# Mutating a minibinder against a Caulobacter response regulator

The target is a response regulator from Caulobacter: MQQLPRQPTERPRLLLVDDDAGARRALQLLLSGRGIEVRAYGAAADLLADPTALDASILVADYRMPGADGLDVLARLRERRWAGRALLITGYPEPGLRAKAQALGYERVLEKPLADAALLKAVDVLMSGPAK

The starting minibinder is: PWYDEYFDVETMSARQLYLKIVEFIAKGKITYEQAEEVFKAALPSWVRRRVEEEGEEPEIAEEMAENMLEAAKRLLEEIKREAQ

The predicted pose of the binder on its target:
Amino acid sequence: MQQLPRQPTERPRLLLVDDDAGARRALQLLLSGRGIEVRAYGAAADLLADPTALDASILVADYRMPGADGLDVLARLRERRWAGRALLITGYPEPGLRAKAQALGYERVLEKPLADAALLKAVDVLMSGPAK
Amino acid sequence: PWYDEYFDVETMSARQLYLKIVEFIAKGKITYEQAEEVFKAALPSWVRRRVEEEGEEPEIAEEMAENMLEAAKRLLEEIKREAQ
């Protein structure tokens, strides 16, 4: 019998949502070198409409997007009982954002311009942390 | 190599390199075939960094760098399709 609920597949799957296609693809490239299955979305609505998104164990979301923003994405996933771990990316940090993101369950808020090493370290922590 | 003036494959991160390559394609400064050539030229640097800076076992470092190269090729194909 499993001691913990089964959430992700045995290989990490990561949801990436960012409305900037160039930035999104560049991050997808970077993450592919970590043996991660990346599911990339150009809009929060597309991620939230994908029933297989709940199988992922990690979310990396851009904060400011047209329509639903990065805070909305995690809130909606939690309403659907998604138990994964999440990072928020912002180009426009504002007072109180870190507290709001943390209250919703974002473990880190990373500021643009992103250093590759900072993003990879943050993702590595999420990959090594969750009990399976 | 022709790319050395624009693309420092030894020091640019994969993300920096990708963004610059896509910019050059959009401006008509390089072809998709030239973009792939630059990514292939970066492969040894990607392997070296994983081994030297992250301590990864060389065979695994090569596998992961190859995964990055294959991802770069797929992403270039997506851009090519969208432009047509």

Every structure here is predicted, and every binding outcome is inferred from those structures rather than measured.

## Round 1: Y18F

Once Y18F is made, the binder is predicted to grip the target much more tightly than the starting design does. Both rings, on the binder's second helix, rest against the target's R25, A26 and L29, so the contacts don't explain the gain. Plausibly, this largely nonpolar patch suits a ring with no hydroxyl to bury. The mutant becomes the incumbent.

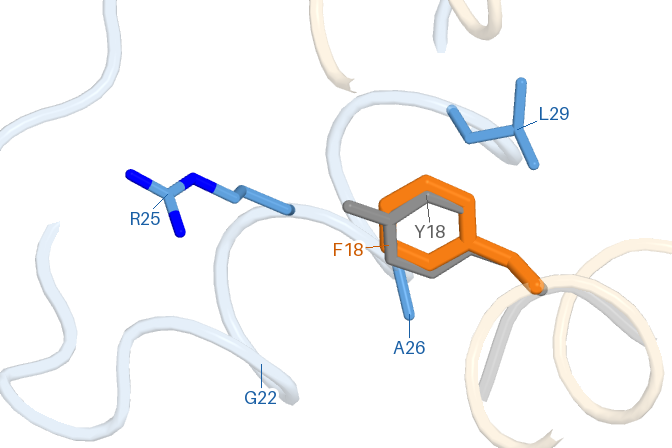
Y18F beside the target's G22, R25, A26 and L29, with the old side chain gray, the new one orange and target residues blue. Dashes in these pictures mark polar contacts in a single prediction; the text counts only contacts that most of the models share.

## Round 2: L19E and M68I

Relative to the incumbent, L19E with M68I makes the predicted interaction far weaker. The binder's L19 covers the target's G22 and A26, and its M68 lies against the target's G33. The mutant has no reliable pose. A charge beside small nonpolar residues could be responsible, as could the stiffer, branched isoleucine. Neither is kept.

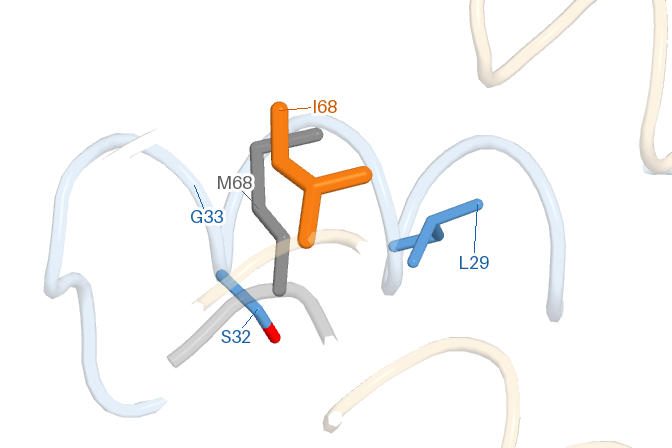
M68I near the target's L29, S32 and G33.

## Round 3: L75D

With L75D, predicted affinity falls sharply. Leucine on the binder's fourth helix nestles against the target's R25 and L29, whereas the aspartate version cannot be placed with confidence. Even with an arginine nearby, a short, charged side chain is probably a poor cover for the target's leucine. L75 stays.

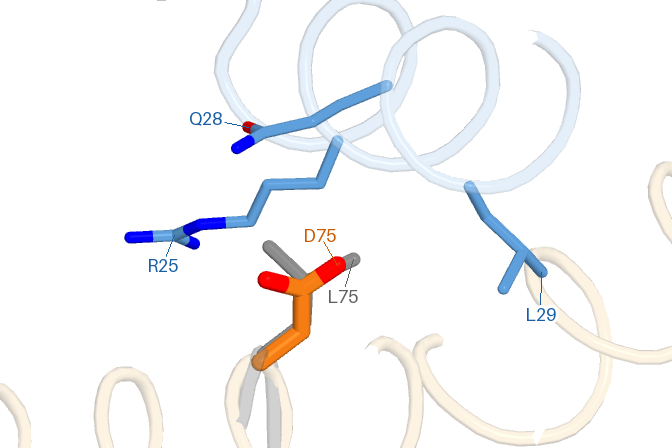
L75D overlaid on the earlier design's pose, with the target's R25, Q28 and L29.

## Round 4: F18V and E78W

Introduced into this binder, F18V with E78W is a major setback for predicted binding. No dependable pose emerges. Valine offers less surface than the ring that spans the target's R25, A26 and L29, and tryptophan cannot replace the binder's salt bridge from E78 to R25. Either loss could matter, and both mutations are dropped.

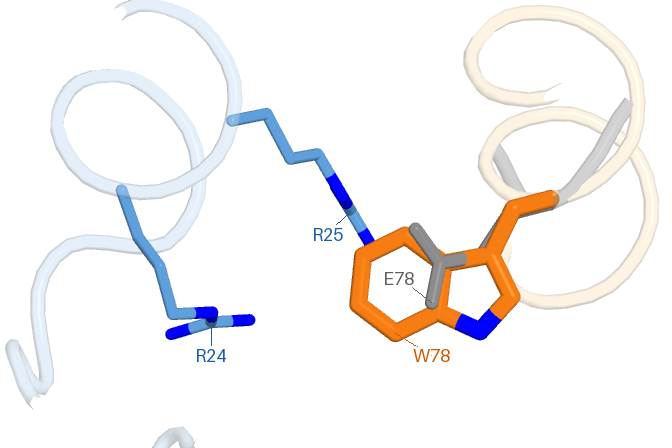
E78W superimposed on the earlier design's pose, beside the target's R24 and R25.

## Round 5: F18W and E54R

Were the binder to take on F18W and E54R, the expected result would be a loss of binding. The larger ring keeps the target's A26 and L29 but loses R25. On the binder's third helix, reversing the charge at 54 trades a salt bridge with the target's R34 for a glancing touch on A117. New contacts elsewhere apparently don't compensate, and the incumbent stands.

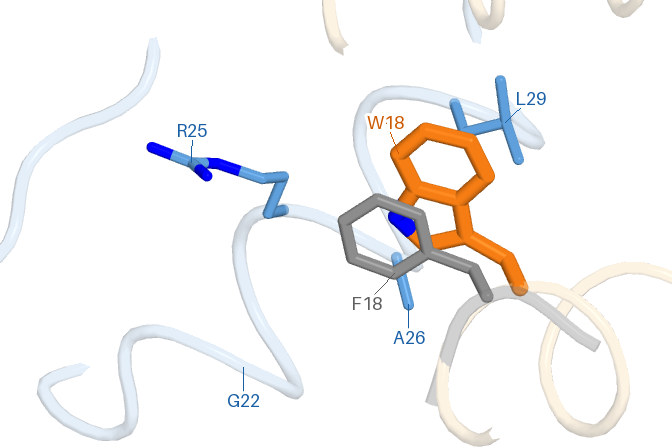
F18W with the target's G22, R25, A26 and L29.

## Round 6: A71E

After A71E, the binder is predicted to hold the target more tightly than the incumbent does. Alanine only grazes the target's L29 and S32, while glutamate settles against both. Its extra length probably fills that space while leaving the charged tip near polar groups. The binder's A14, R15 and L19 also pick up contacts with the target's L29, L30 and A23, respectively. A71E is carried forward.

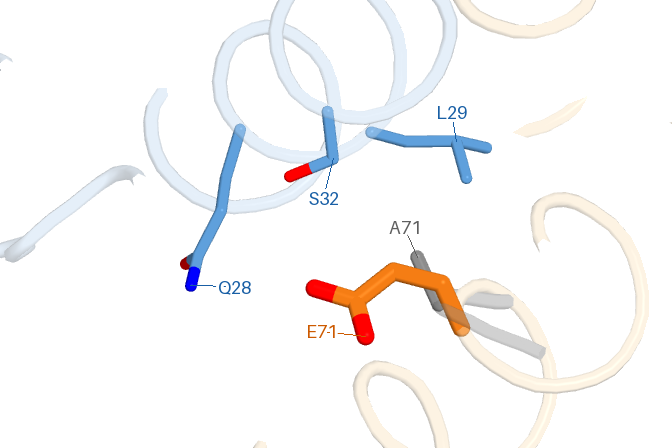
A71E beside the target's Q28, L29 and S32.

## Round 7: A72M and E82L

Compared with the incumbent, A72M with E82L makes the modelled interaction much weaker. The binder's A72 sits against the target's L29, and its E82 forms salt bridges with the target's R24 and R25. The mutant's pose is uncertain. Methionine may crowd L29, and leucine gives up the charge pairing, but their effects can't be separated. Both are discarded.

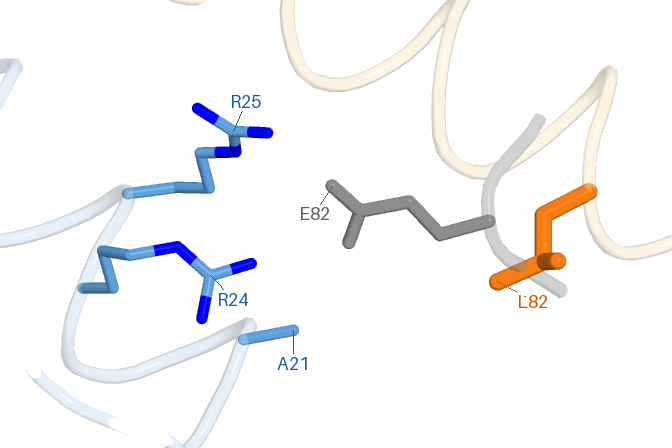
E82L laid over the earlier design's pose, near the target's A21, R24 and R25.

## Round 8: M64N

With M64N, affinity is expected to drop steeply. The binder's methionine only brushes the target's G33 and G35, yet replacing it leaves no trustworthy pose. Such light contacts don't account for so large an effect, though a short, polar side chain may fit poorly here. M64 remains.

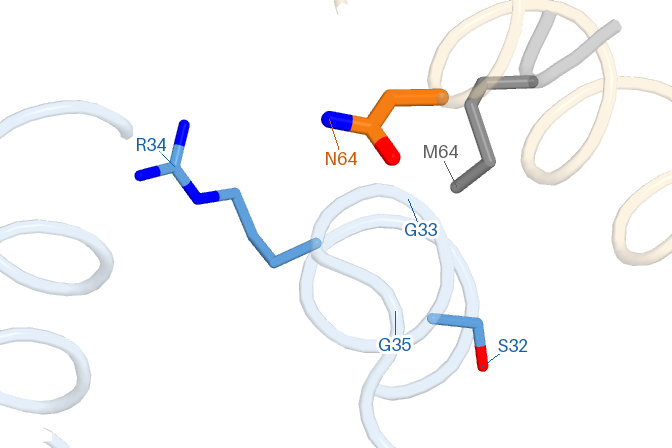
M64N near the target's S32, G33, R34 and G35.

## Round 9: F18V and E71D

Together, F18V and E71D are a severe setback for computed binding. Both shorten side chains that meet the target's L29: the binder's F18 also covers R25 and A26, and its E71 reaches S32. No convincing complex is predicted. Lost reach is a plausible cause, although valine has only appeared alongside other mutations. The incumbent is unchanged.

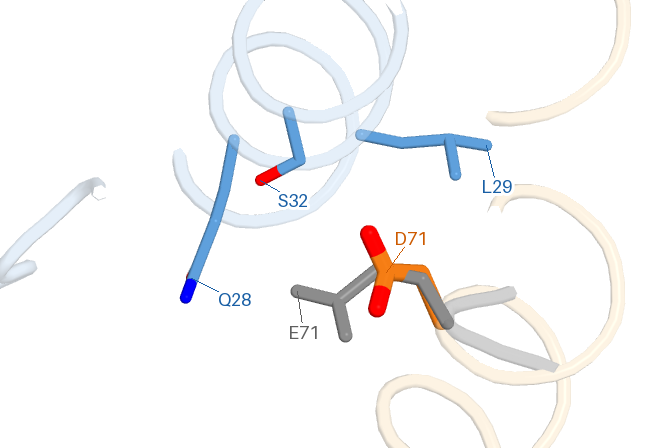
E71D placed on the earlier design's pose, with the target's Q28, L29 and S32.

## Round 10: A72F

Were the binder to adopt A72F, it would be predicted to lose binding strength. Alanine fits against the target's L29, but the much larger ring hardly meets it. The binder's F39 gains contact with L29, while its L19 and L75 lose the target's A23 and Q28. The added bulk seems to rearrange its neighbors, and the mutation is set aside.

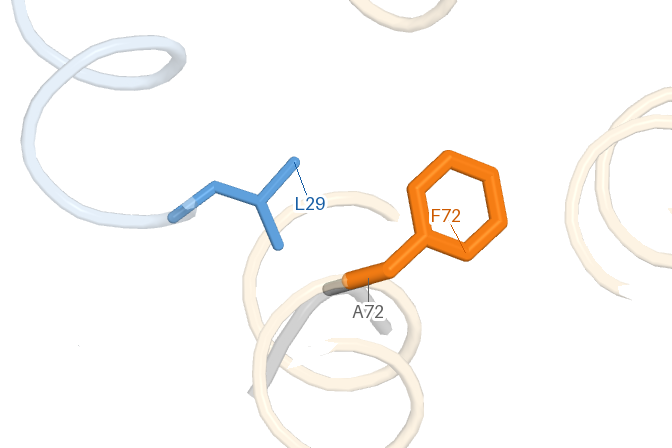
A72F next to the target's L29.

## Round 11: R15I and A72F

Once R15I and A72F are both made, the binder is predicted to grip more tightly than the incumbent does. Arginine at 15 contacts the target's A26, L27, L30, L114 and D116, with a hydrogen bond to the L114 backbone and a salt bridge to D116. Isoleucine gives up those two bonds and L27, but keeps the other contacts.

The pose shifts. The backbones of the binder's A14 and I15 now hydrogen-bond to the target's D116, and the binder's E54 pairs with the target's K121. F72 still only skims L29. Since A72F alone lowers predicted binding, R15I earns the credit in this background, perhaps because a compact side chain lets the helix approach D116. Both mutations enter the incumbent.

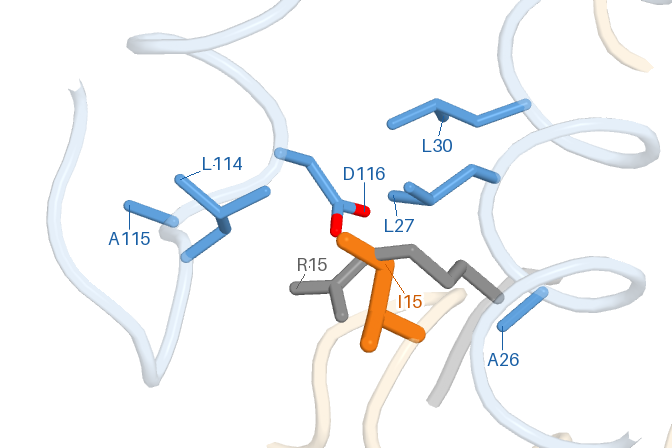
R15I among the target's A26, L27, L30, L114, A115 and D116.

## Round 12: F18W and M64R

Relative to the new incumbent, F18W with M64R greatly weakens the predicted interaction. Tryptophan keeps the ring's contacts and adds a hydrogen bond to the backbone of the target's G22. In this pose, the binder's M64 reaches the target's L30, G33, R34 and L120. Arginine loses both leucines and brings a positive charge close to R34. That looks costly, though tryptophan may share the blame. Neither is retained.

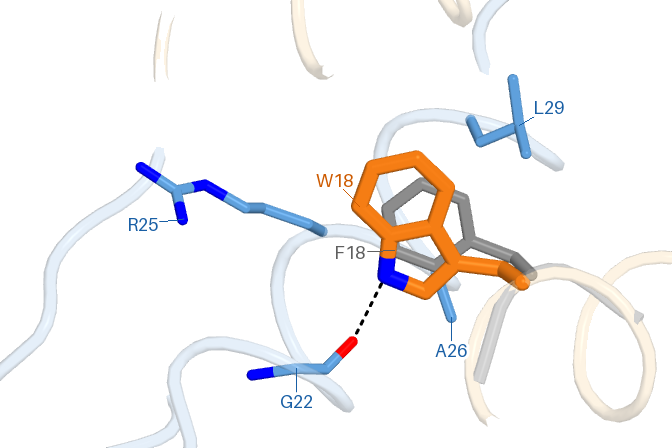
F18W against the target's G22, R25, A26 and L29.

## Round 13: N67D

With N67D, predicted affinity decreases sharply. The binder's asparagine hydrogen-bonds to the backbone of the target's G33, while aspartate merely grazes S32. The likely reason is that an amide can donate a hydrogen bond to a backbone carbonyl and a carboxylate cannot. The binder also loses its E54 salt bridge to the target's K121 and both of M64's leucine contacts. N67 stays.

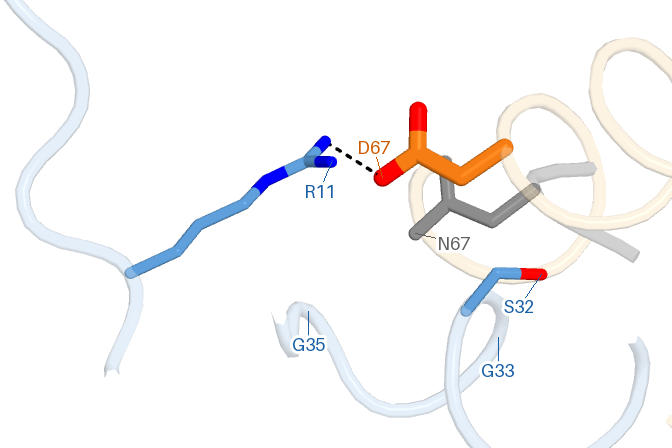
N67D near the target's R11, S32, G33 and G35.

## Round 14: M64L

In this binder, M64L is a large setback for modelled binding. Leucine keeps the target's G33 and R34 but misses L30 and L120, and the binder's N67 loses its hydrogen bond to G33. Being hydrophobic is apparently not enough: the position seems to need methionine's long, flexible, uncharged chain. M64 is kept.

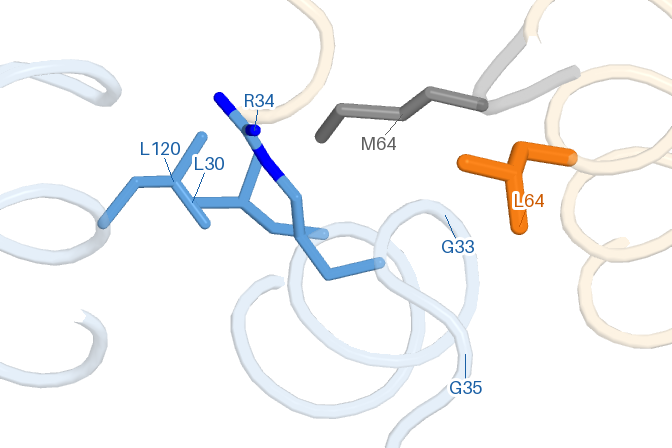
M64L with the target's L30, G33, R34, G35 and L120.

## Round 15: F18Q

Were the binder to take on F18Q, the predicted result would be a heavy loss of binding. Glutamine touches the same target residues, R25, A26 and L29, but probably buries a polar amide where the ring offered a nonpolar face. The binder's M64 and L75 also slip off the target's L30 and L29, respectively. F18 remains.

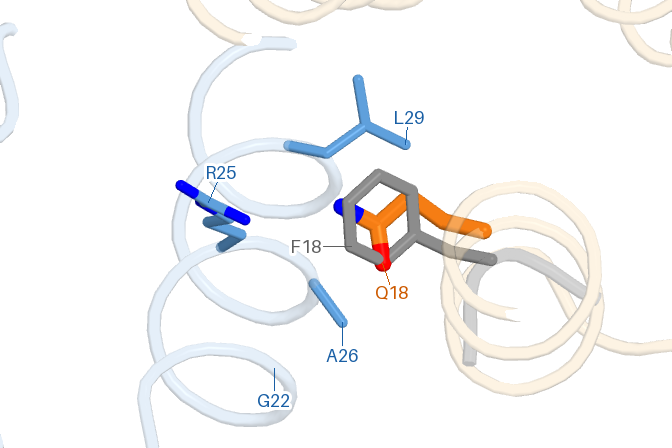
F18Q beside the target's G22, R25, A26 and L29.

## Round 16: F18Y and E71Q

With F18Y and E71Q in place, the binder is expected to grip far more loosely than the incumbent does. Tyrosine keeps the ring's contacts but restores the hydroxyl disfavored in round 1. Glutamine still meets the target's L29 and S32, but lacks the hydrogen bond that the binder's E71 now makes to the target's Q28. Both could contribute, and neither is adopted.

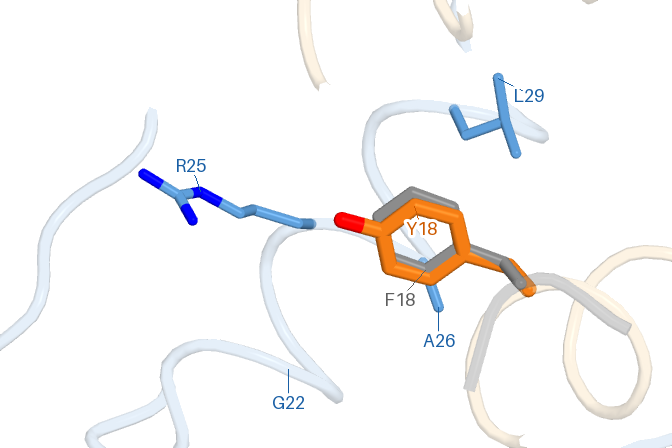
F18Y near the target's G22, R25, A26 and L29.

## Round 17: I15T

Relative to the incumbent, I15T makes the predicted interaction neither stronger nor weaker. Threonine keeps the target's A26, L30 and D116, including a hydrogen bond to D116, but loses L114. Both side chains branch close to the backbone, so compact shape may count for more here than hydrophobicity. With no clear gain, I15 stays.

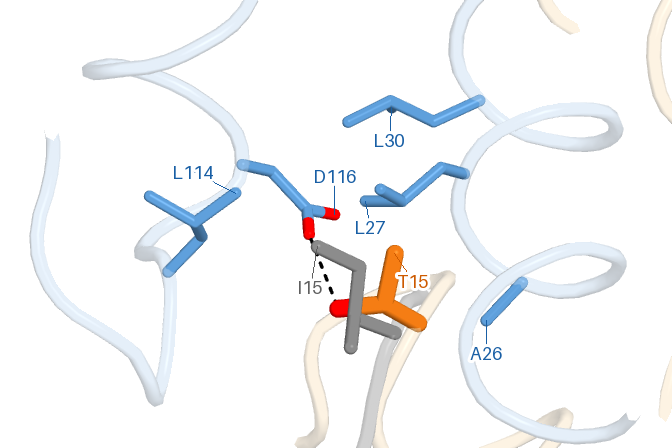
I15T among the target's A26, L27, L30, L114 and D116.

## Round 18: M68W

With M68W, affinity is predicted to fall a long way. Methionine only brushes the target's L29 and G33, whereas tryptophan presses against L29, L30 and G33 and hydrogen-bonds to both leucine backbones. However, the binder's I15 no longer rests against the target's D116, and its M64 loses L30. The bulky ring may gain its contacts at its neighbors' expense. It is not kept.

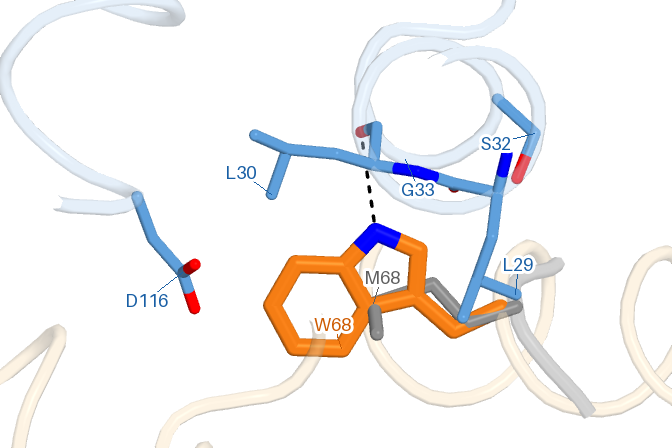
M68W against the target's L29, L30, S32, G33 and D116.

## Round 19: F18M and E82K

Introduced together, F18M and E82K are a roughly neutral change for predicted binding. Methionine preserves the ring's contacts with the target's R25, A26 and L29, while lysine turns a salt bridge with R25 into a like-charge encounter. The binder's I15 and L19 gain the target's L27 and A23. Both mutations may be tolerated, or their effects may cancel. The incumbent holds.

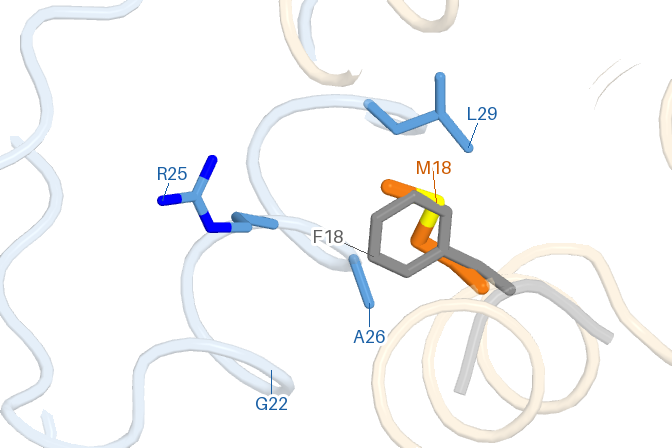
F18M with the target's G22, R25, A26 and L29.

## The final design

The best design carries R15I, Y18F, A71E and A72F, and is predicted to bind far better than the start, with a confidently modelled interface: PWYDEYFDVETMSAIQLFLKIVEFIAKGKITYEQAEEVFKAALPSWVRRRVEEEGEEPEIAEEMAENMLEEFKRLLEEIKREAQ

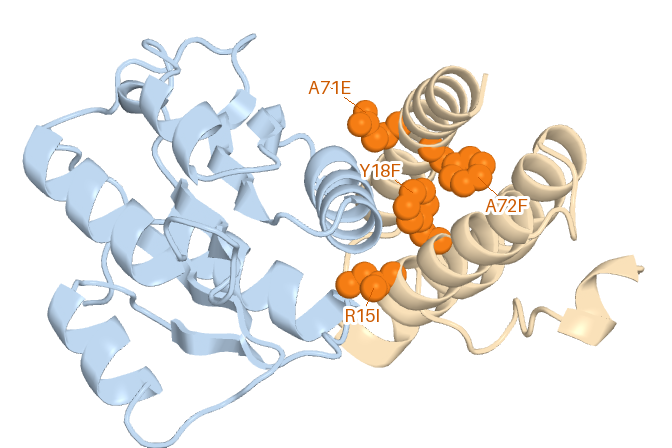
The final complex, with the target pale blue, the binder pale orange and side chains that differ from the start shown as orange spheres.

## What this target wants

The predictions favor nonpolar cover for the target helix around R25, A26 and L29. Binder position 18 does well with phenylalanine, and methionine may also serve, while tyrosine and glutamine fare worse. Position 75 favors leucine over aspartate. At 15, compact isoleucine or threonine suits the patch by the target's L30 and D116. At 64, methionine reaches the target's L30 and L120, and no replacement tried matches it.

Around this core, the models favor a hydrogen-bond donor at binder position 67 for the target's G33 backbone, and glutamate at 71 beside Q28, L29 and S32. The binder's E54 pairs with the target's K121, E56 with R34, and E78 and E82 with R25. None of these salt bridges is tested alone, and the one from E82 may be dispensable.

The predictions argue against short polar side chains at 64 and 75, a negative charge at 67 and a bulky ring at 68. A ring at 72 is unfavorable alone and is carried along only with R15I.